# Mutational analysis of a minibinder against redox-active disulfide protein 1

The target is redox-active disulfide protein 1 from Methanococcales.

Target sequence: MLIEVFTSPMCPHCPAAKKVVEDVVGKLSCDDIEVKYIDVTEDPGSVDKYSIMAVPTIVVDGEVAFVGAPSKEQFENYLREKLNR

Starting binder sequence: GPAERFFAMFGNPVPLPRVMARRLRERGVLDPDLSEEETRERVFELFEEAIEQDPDFDEWMRELETGDARAARRFFDSIARRMRRIARRRLQ

Co-folded model of the target and the binder:
């Protein structure tokens, strides 16, 4: 499972999204989860690929999952359903 | 106002000014000679004005709280259309 977190330097809610992702991934203790942080000012190709219009945006296995910073509960529920756990 | 509420709401997505500006330039409603800083300022001014004029703002906020990516896409598509209309009127 690949989680891509799109951020920018001036994004007020991007630190919250990073913390949510790290906390939930750490809690699940799944070895098959890779997390990448993508600065949209440095990677326009990925921005175009997923039609990213705002940050933070969380992409899971190539599908846009959240636009904005989710709560821990929202993100955990999403991952558990995706992992069928 | 509505714009202040949008930006104060926990977790709300911040629009990418370069992406929004590209769409406005493709429609011929944004000065292509603006600096990067001026472009960012104009995009956020148009975004805030579009939110302030949106009669469905409270409904959009409720949908965005669900965290659903499709709801966010619908919101940004609707706001982008309004931004284009506002920008076009200013050219007259």
């Amino acid at each position: 499972m690949l989680i891509e977190v799109f951020t920018s330097p001036m994004c007020p809610h991007c630190p919250a999204a990073k913390k949510v992702v790290e906390d939930v991934v750490g809690k699940l203790s799944c070895d098959d989860i890779e997390v990448k942080y993508i600065d949209v000012t440095e990677d326009p190709g990925s921005v175009d690929k997923y039609s990213i219009m705002a940050v933070p945006t969380i992409v899971v296995d190539g599908e846009v999952a959240f636009v904005g910073a989710p709560s821990k509960e929202q993100f955990e529920n999403y991952l558990r359903e995706k992992l069928n756990r | 106002g509505p714009a202040e509420r949008f930006f104060a709401m926990f977790g709300n997505p911040v629009p990418l000014p370069r992406v929004m500006a590209r769409r406005l330039r493709e429609r011929g409603v944004l000065d292509p000679d603006l600096s990067e800083e001026e472009t960012r300022e104009r995009v956020f001014e148009l975004f805030e004005e579009a939110i302030e004029q949106d009669p469905d703002f409270d409904e959009w906020m409720r949908e965005l709280e669900t965290g659903d990516a499709r709801a966010a896409r619908r919101f940004f598509d609707s706001i982008a259309r309004r931004m284009r209309r506002i920008a076009r009127r200013r050219l007259q």

All structures and binding outcomes here are computed predictions, not assay results.

## 1. F7->H and F76->Q

In the starting design, the first reference, binder F7 in helix 1 grazes target H13, and binder F76 in helix 5 rests on target M53 and A54. Set against this reference, the variant shows far inferior predicted binding. It cannot be placed reliably on the target. Losing hydrophobic packing at position 76 is a plausible cause, although neither mutation is tested alone.

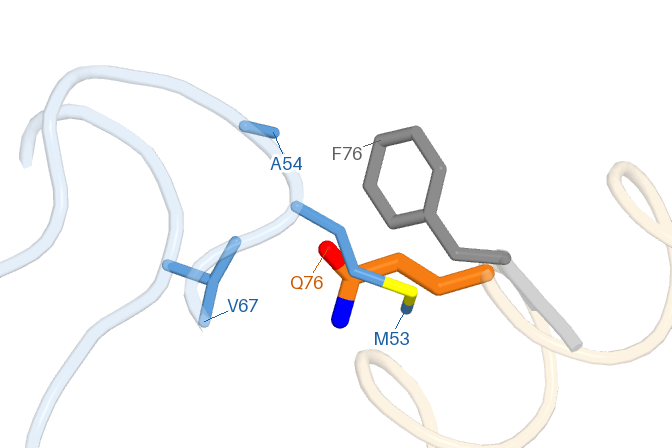
F76->Q overlaid on the earlier pose, with the old side chain gray, the new one orange, and target M53, A54 and V67 blue. In every panel, a dashed line is a polar contact in that particular model; the discussion ignores those that don't recur across predictions.

## 2. R23->V and A69->F

Binder R23 in helix 2 contacts target M53, while binder A69 in helix 5 sits against target V64 and A65. The variant's affinity is estimated to be far lower than that of the reference. No dependable binding geometry emerges. Phenylalanine may crowd a site that fits alanine, or valine may be too short to reach the methionine.

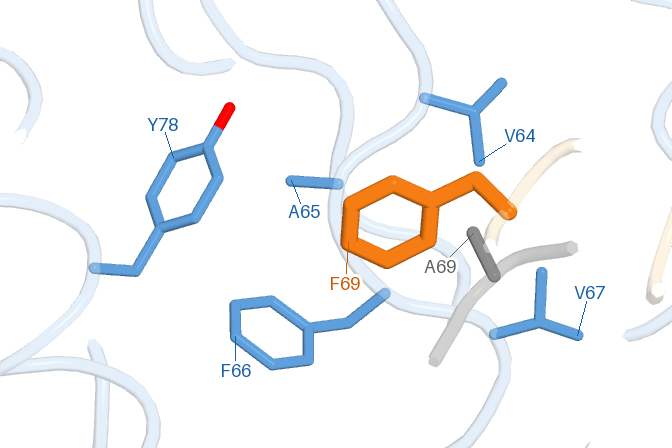
A69->F with target V64, A65, F66, V67 and Y78.

## 3. E65->N and T66->E

In binder helix 4, E65 lightly contacts target Q74, and binder T66 hydrogen-bonds to that residue through its backbone. Compared with the reference, the pair is predicted to reduce affinity sharply. The modelled complex is uncertain. A backbone bond does not require threonine, so the contacts do not readily explain the loss.

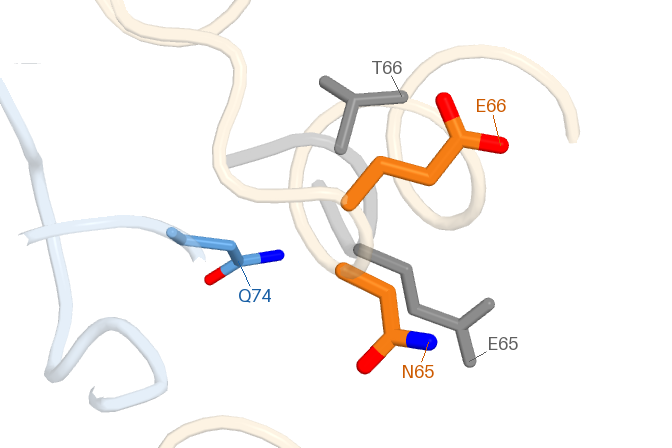
T66->E and E65->N with target Q74.

## 4. R23->F and A72->Y

Binder R23 lies against target M53, and binder A72 in helix 5 against target V67. Modelled binding proves inferior to that of the reference. The variant has no reliable placement. Tyrosine may be too large for the close approach that alanine allows, though replacing the arginine could also contribute.

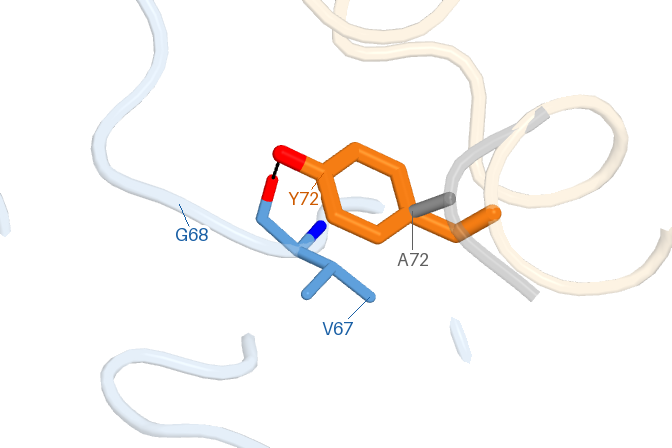
A72->Y with target V67 and G68.

## 5. G11->H and G67->N

Both glycines lie in binder loops: G11 shares a backbone hydrogen bond with target A69, and G67 only brushes target A65, F66 and Q74. The variant's estimated affinity is higher than that of the reference, and both mutations are carried forward.

Binder H11 keeps the backbone bond. Binder N67 packs against target F66, V67 and G68, and bonds to the backbone of target V67 through both its main chain and its side chain. Binder F7, N12 and V14 also gain contacts with target H13. The asparagine amide probably helps by satisfying an exposed strand edge, but its effect is not isolated.

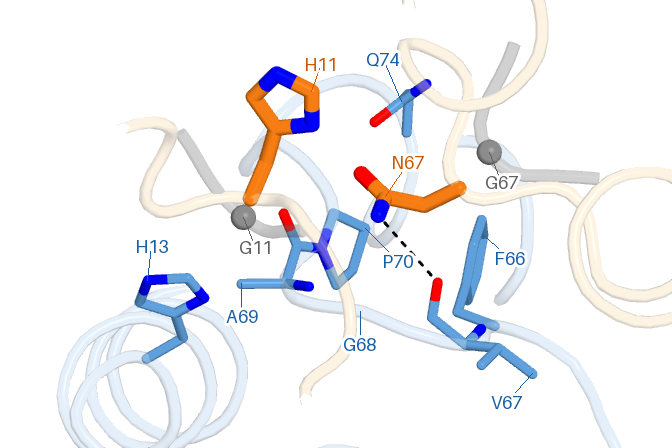
G67->N and G11->H with target H13, F66 through P70, and Q74.

## 6. M9->Q and P13->S

Binder M9 in helix 1 skims target H13, and binder loop residue P13 rests on target V67 and G68. Relative to the reference, the mutations are predicted to enhance affinity, and both are retained.

Binder Q9 remains peripheral and S13 makes no lasting contact, but the binder repositions. Binder F10 gains packing against target A54 and V67, while binder H11 meets target C11 and gives up its bond to target A69. The hydrogen bonds to target H13 also disappear. Removing the rigid proline may let the loop settle differently.

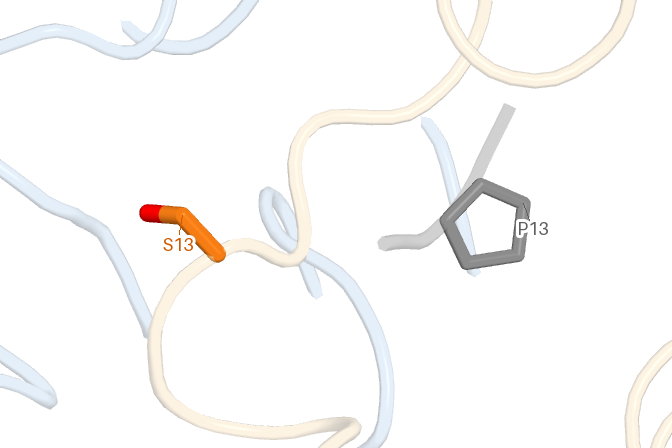
P13->S with the old binder overlaid on the new pose and no target residue near enough to draw.

## 7. R18->L and R22->M

Binder R18 and R22 in helix 2 both form salt bridges with target D48, and R18 also contacts target P44. Against the reference, the variant's computed binding is far inferior. No credible complex is obtained. Neither replacement can pair with the aspartate, which suggests that positive charge matters on this helix face.

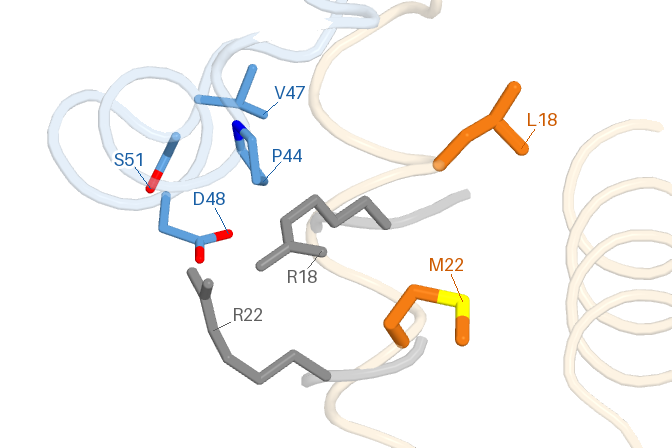
R18->L and R22->M overlaid on the earlier pose, with target P44, V47, D48 and S51.

## 8. H11->G and I51->V

Binder H11 now contacts target M10, C11, P12 and V55, sharing a backbone hydrogen bond with the last. Binder I51 in helix 3 has no persistent target contact. Affinity is estimated to exceed that of the reference, and this variant replaces it.

The restored G11 keeps the backbone bond, and binder L16 gains packing and a backbone bond with target M53. Binder N12 loses its packing against target A54. Glycine may let the neighbouring backbone seat better in this pose, although an indirect effect of binder V51 is possible.

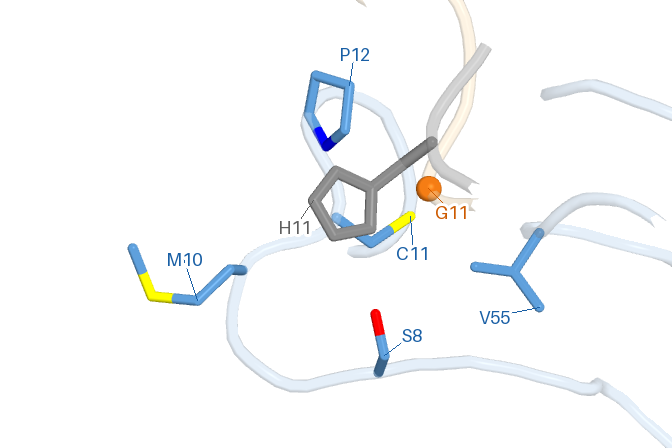
H11->G with target S8, M10, C11, P12 and V55.

## 9. V19->T and F76->W

Binder V19 in helix 2 contacts target V47, S51 and M53, and binder F76 covers target M53 and A54. The pair is predicted to reduce affinity greatly relative to the reference.

Binder T19 bonds to the backbone of target I52 but leaves target V47, and binder W76 retains only target M53. Despite some gains elsewhere, binder G11 loses its backbone bond and binder V14 loses packing. A polar hydroxyl, a larger ring or both may fit this hydrophobic patch poorly.

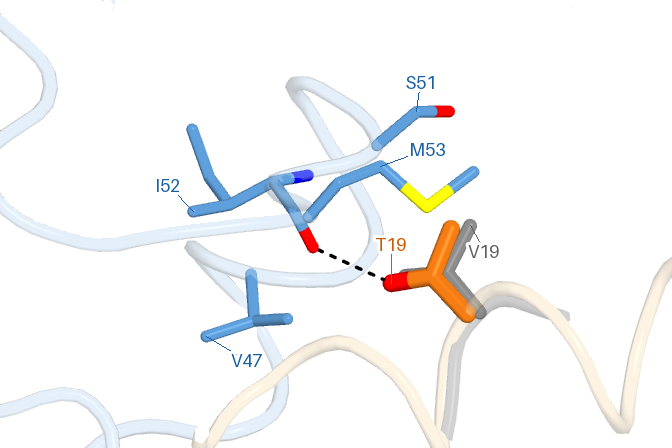
V19->T with target V47, S51, I52 and M53.

## 10. N67->M and F76->V

Binder N67 now hydrogen-bonds to target V67, A69 and Q74 and lies against target G68 and P70. Binder F76 contacts target M53 and A54. When the variant is set against the reference, its predicted binding is far inferior. Its position on the target is unresolved. Methionine lacks the bonding amide and valine has less reach than phenylalanine, so either could be responsible.

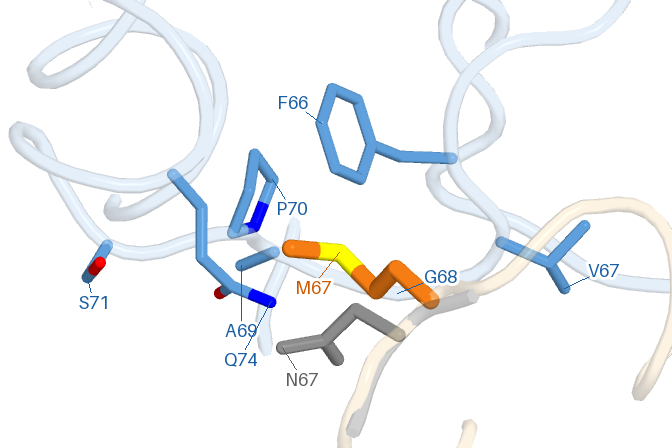
N67->M overlaid on the earlier pose, with target F66 through S71 and Q74.

## 11. P15->M

Binder P15, early in helix 2, touches target V47, M53 and A54. The variant's affinity is estimated to fall far below that of the reference. Methionine additionally reaches target V40, I52 and V55, but binder G11 loses its backbone bond and binder V14 leaves target V40 and T41. The long side chain may gain its contacts by displacing its neighbours.

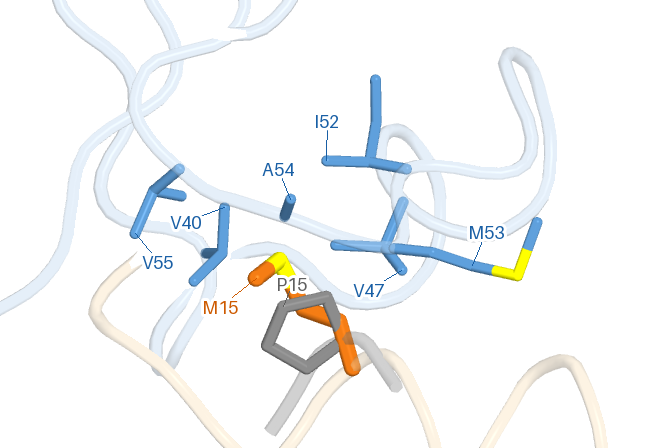
P15->M with target V40, V47 and I52 through V55.

## 12. V19->A and M20->Q

Binder V19 and M20 in helix 2 both touch target M53, with V19 also meeting target V47 and S51. Compared with the reference, these mutations are expected to reduce affinity severely. Binder A19 has no stable contact, Q20 still touches target M53, and binder G11 and V14 lose interactions. A smaller, more polar helix face probably covers the target methionine less well.

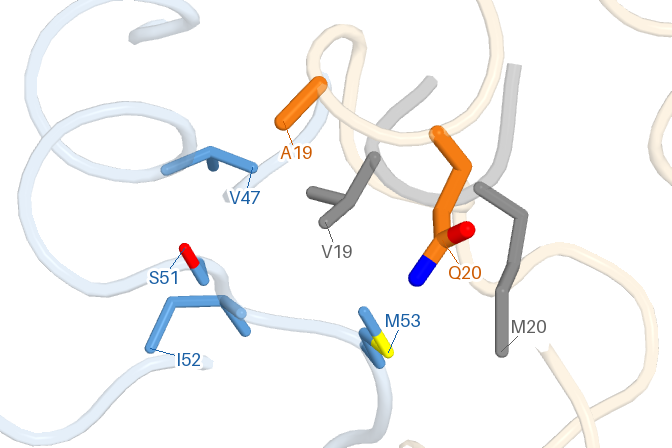
V19->A and M20->Q with target V47, S51, I52 and M53.

## 13. M20->L and N67->G

Binder M20 contacts target M53, and binder N67 bonds to target V67, A69 and Q74. Modelled binding is found to be far inferior to that of the reference. No trustworthy arrangement results. Loss of the asparagine's side-chain bonds would agree with variants 5 and 10, although the branched leucine may also fit poorly.

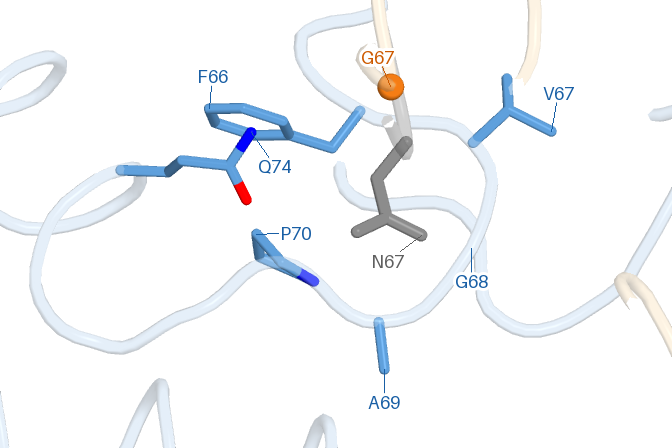
N67->G with target F66 through P70 and Q74.

## 14. F10->R and N67->Y

Binder loop residue F10 lies on target A54 and V67, while binder N67 bonds to target V67, A69 and Q74. The variant's estimated affinity is much lower than that of the reference.

The binder shifts, and its R10 only grazes target H13. Binder Y67 keeps the backbone bond to target V67 but not the other hydrogen bonds, and binder V14 replaces G11 as the partner of target V55. Losing the hydrophobic ring, the amide or both may destabilize the earlier arrangement.

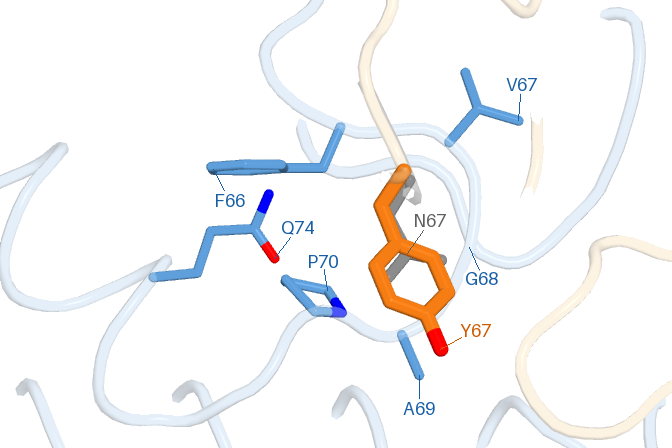
N67->Y with target F66 through P70 and Q74.

## 15. R27->Q

Binder R27 in helix 2 makes no sustained contact with the target. The mutation is predicted to reduce affinity compared with the reference. Glutamine makes none either, yet binder G11 loses its backbone bond and V14 loses packing, while binder P15 gains target I52. Direct contacts at position 27 do not explain the result.

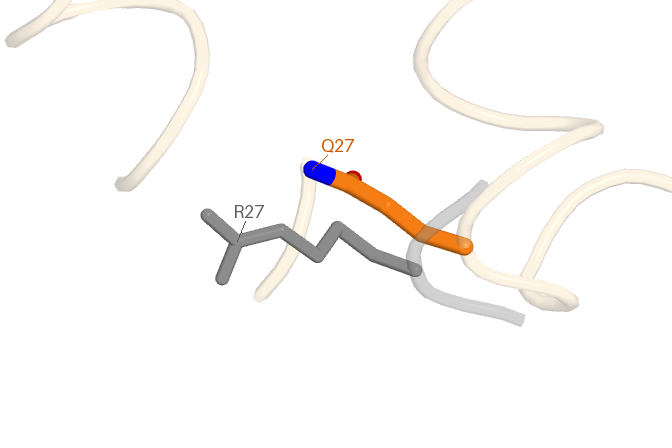
R27->Q, with no target residue close enough to draw.

## 16. Q9->Y and P15->V

Binder Q9 brushes target P12 and H13, and binder P15 contacts target V47, M53 and A54. Predicted binding is about the same as that of the reference, which stays in place.

Binder Y9 packs against target H13, and binder V15 adds target V40 and I52. Binder G11 and V14 lose the same interactions as in variant 11, so those losses alone do not determine the outcome. Compact valine may be easier to accommodate than methionine, or the tyrosine may compensate.

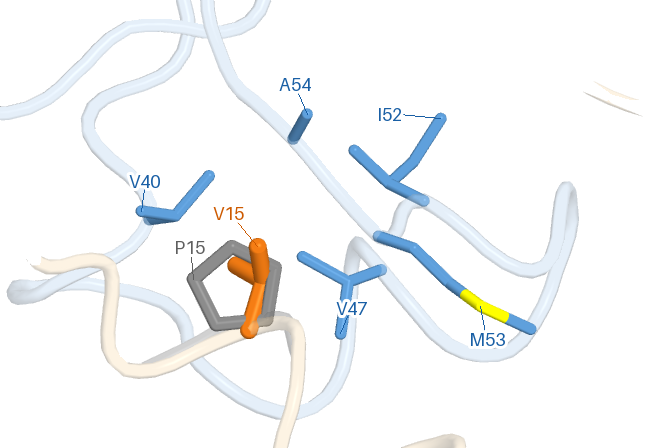
P15->V with target V40, V47, I52, M53 and A54.

## 17. F10->N and R18->P

Binder F10 contacts target A54 and V67. Binder R18 lies along target P44 and V47, bonds to the P44 backbone and pairs with target D48. Affinity is estimated to be far lower than that of the reference. The variant cannot be positioned with confidence. Proline removes the charge and may distort helix 2, while asparagine is probably a poor substitute for a hydrophobic ring.

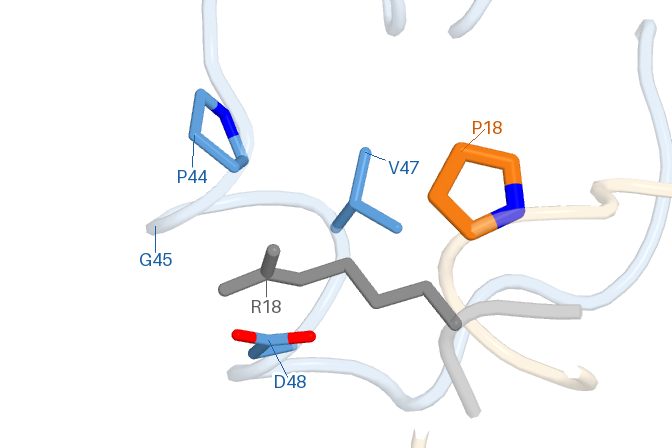
R18->P with target P44, G45, V47 and D48.

## 18. A8->G and F10->M

Binder A8 in helix 1 makes glancing contact with target P12 and H13, and binder F10 spans target A54 and V67. The pair is predicted to reduce affinity relative to the reference.

Binder G8 bonds to target H13 through its backbone, but the new methionine retains only target V67, and binder G11 and V14 lose interactions. A flexible chain may fill this site less well than a ring, and glycine may loosen the helix.

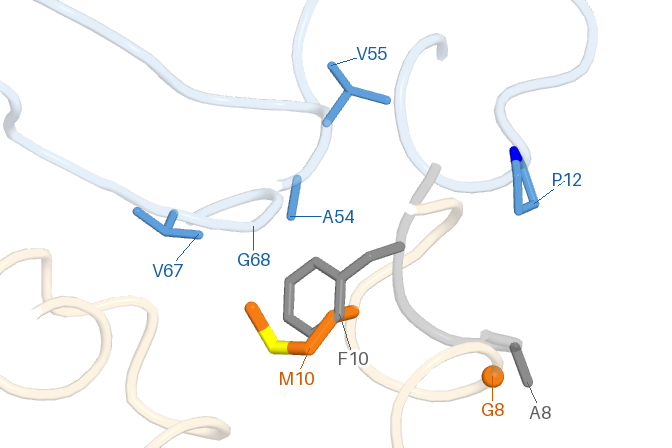
F10->M and A8->G with target P12, A54, V55, V67 and G68.

## 19. N12->T

Binder loop residue N12 has only marginal contact with target M53. Set against the reference, the variant shows superior predicted binding, and the mutation is kept. Threonine merely brushes target M53 and A54, so contacts do not account for the gain. Its branched side chain may favor the bound shape of the loop.

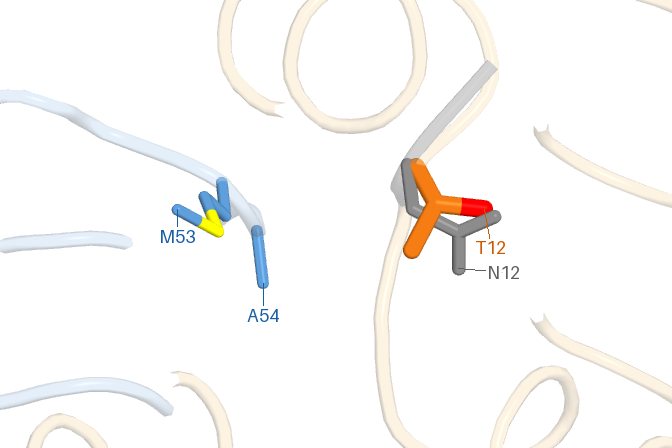
N12->T with target M53 and A54.

## Final design and target preferences

Variant 19 is the best design overall. It carries M9->Q, N12->T, P13->S, I51->V and G67->N, has a confidently modelled interface, and is predicted to bind far better than the start.

Final binder sequence: GPAERFFAQFGTSVPLPRVMARRLRERGVLDPDLSEEETRERVFELFEEAVEQDPDFDEWMRELETNDARAARRFFDSIARRMRRIARRRLQ

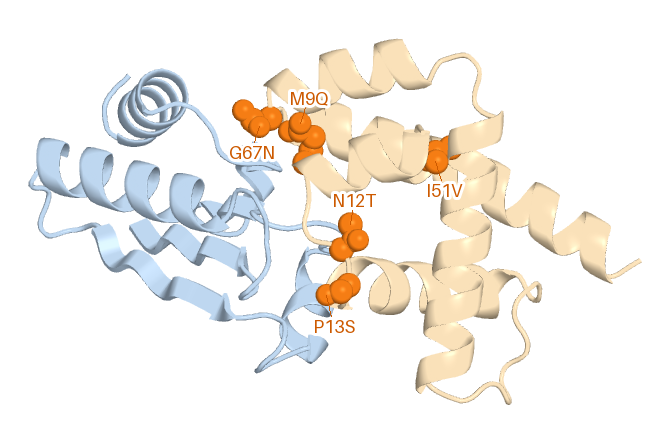
The final complex, with the target pale blue, the binder pale orange and side chains that differ from the start as orange spheres.

The predictions favor a largely hydrophobic enclosure around target M53, formed by binder P15, L16, V19, M20, R23 and F76, with binder F10 spanning target A54 and V67. Alongside it, binder V14 covers target V40, T41 and P44, and small alanines at binder positions 69 and 72 sit against the target strand.

The favored polar contacts are arginines at binder positions 18 and 22 facing target D48, and an asparagine at 67 bonding to target V67, A69 and Q74. The backbones of binder G11, L16 and T66 bond to target V55, M53 and Q74, respectively. Binder T12 and R27 are also preferred over the alternatives modelled, despite little or no direct contact.

The predictions disfavor methionine at binder position 15, even though it touches more of the target. On the less certain evidence of paired mutations, they also argue against aromatic bulk at binder positions 69 and 72, smaller or polar residues at 19, removing the charges at 18 and 22, and replacing binder F10, N67 or F76.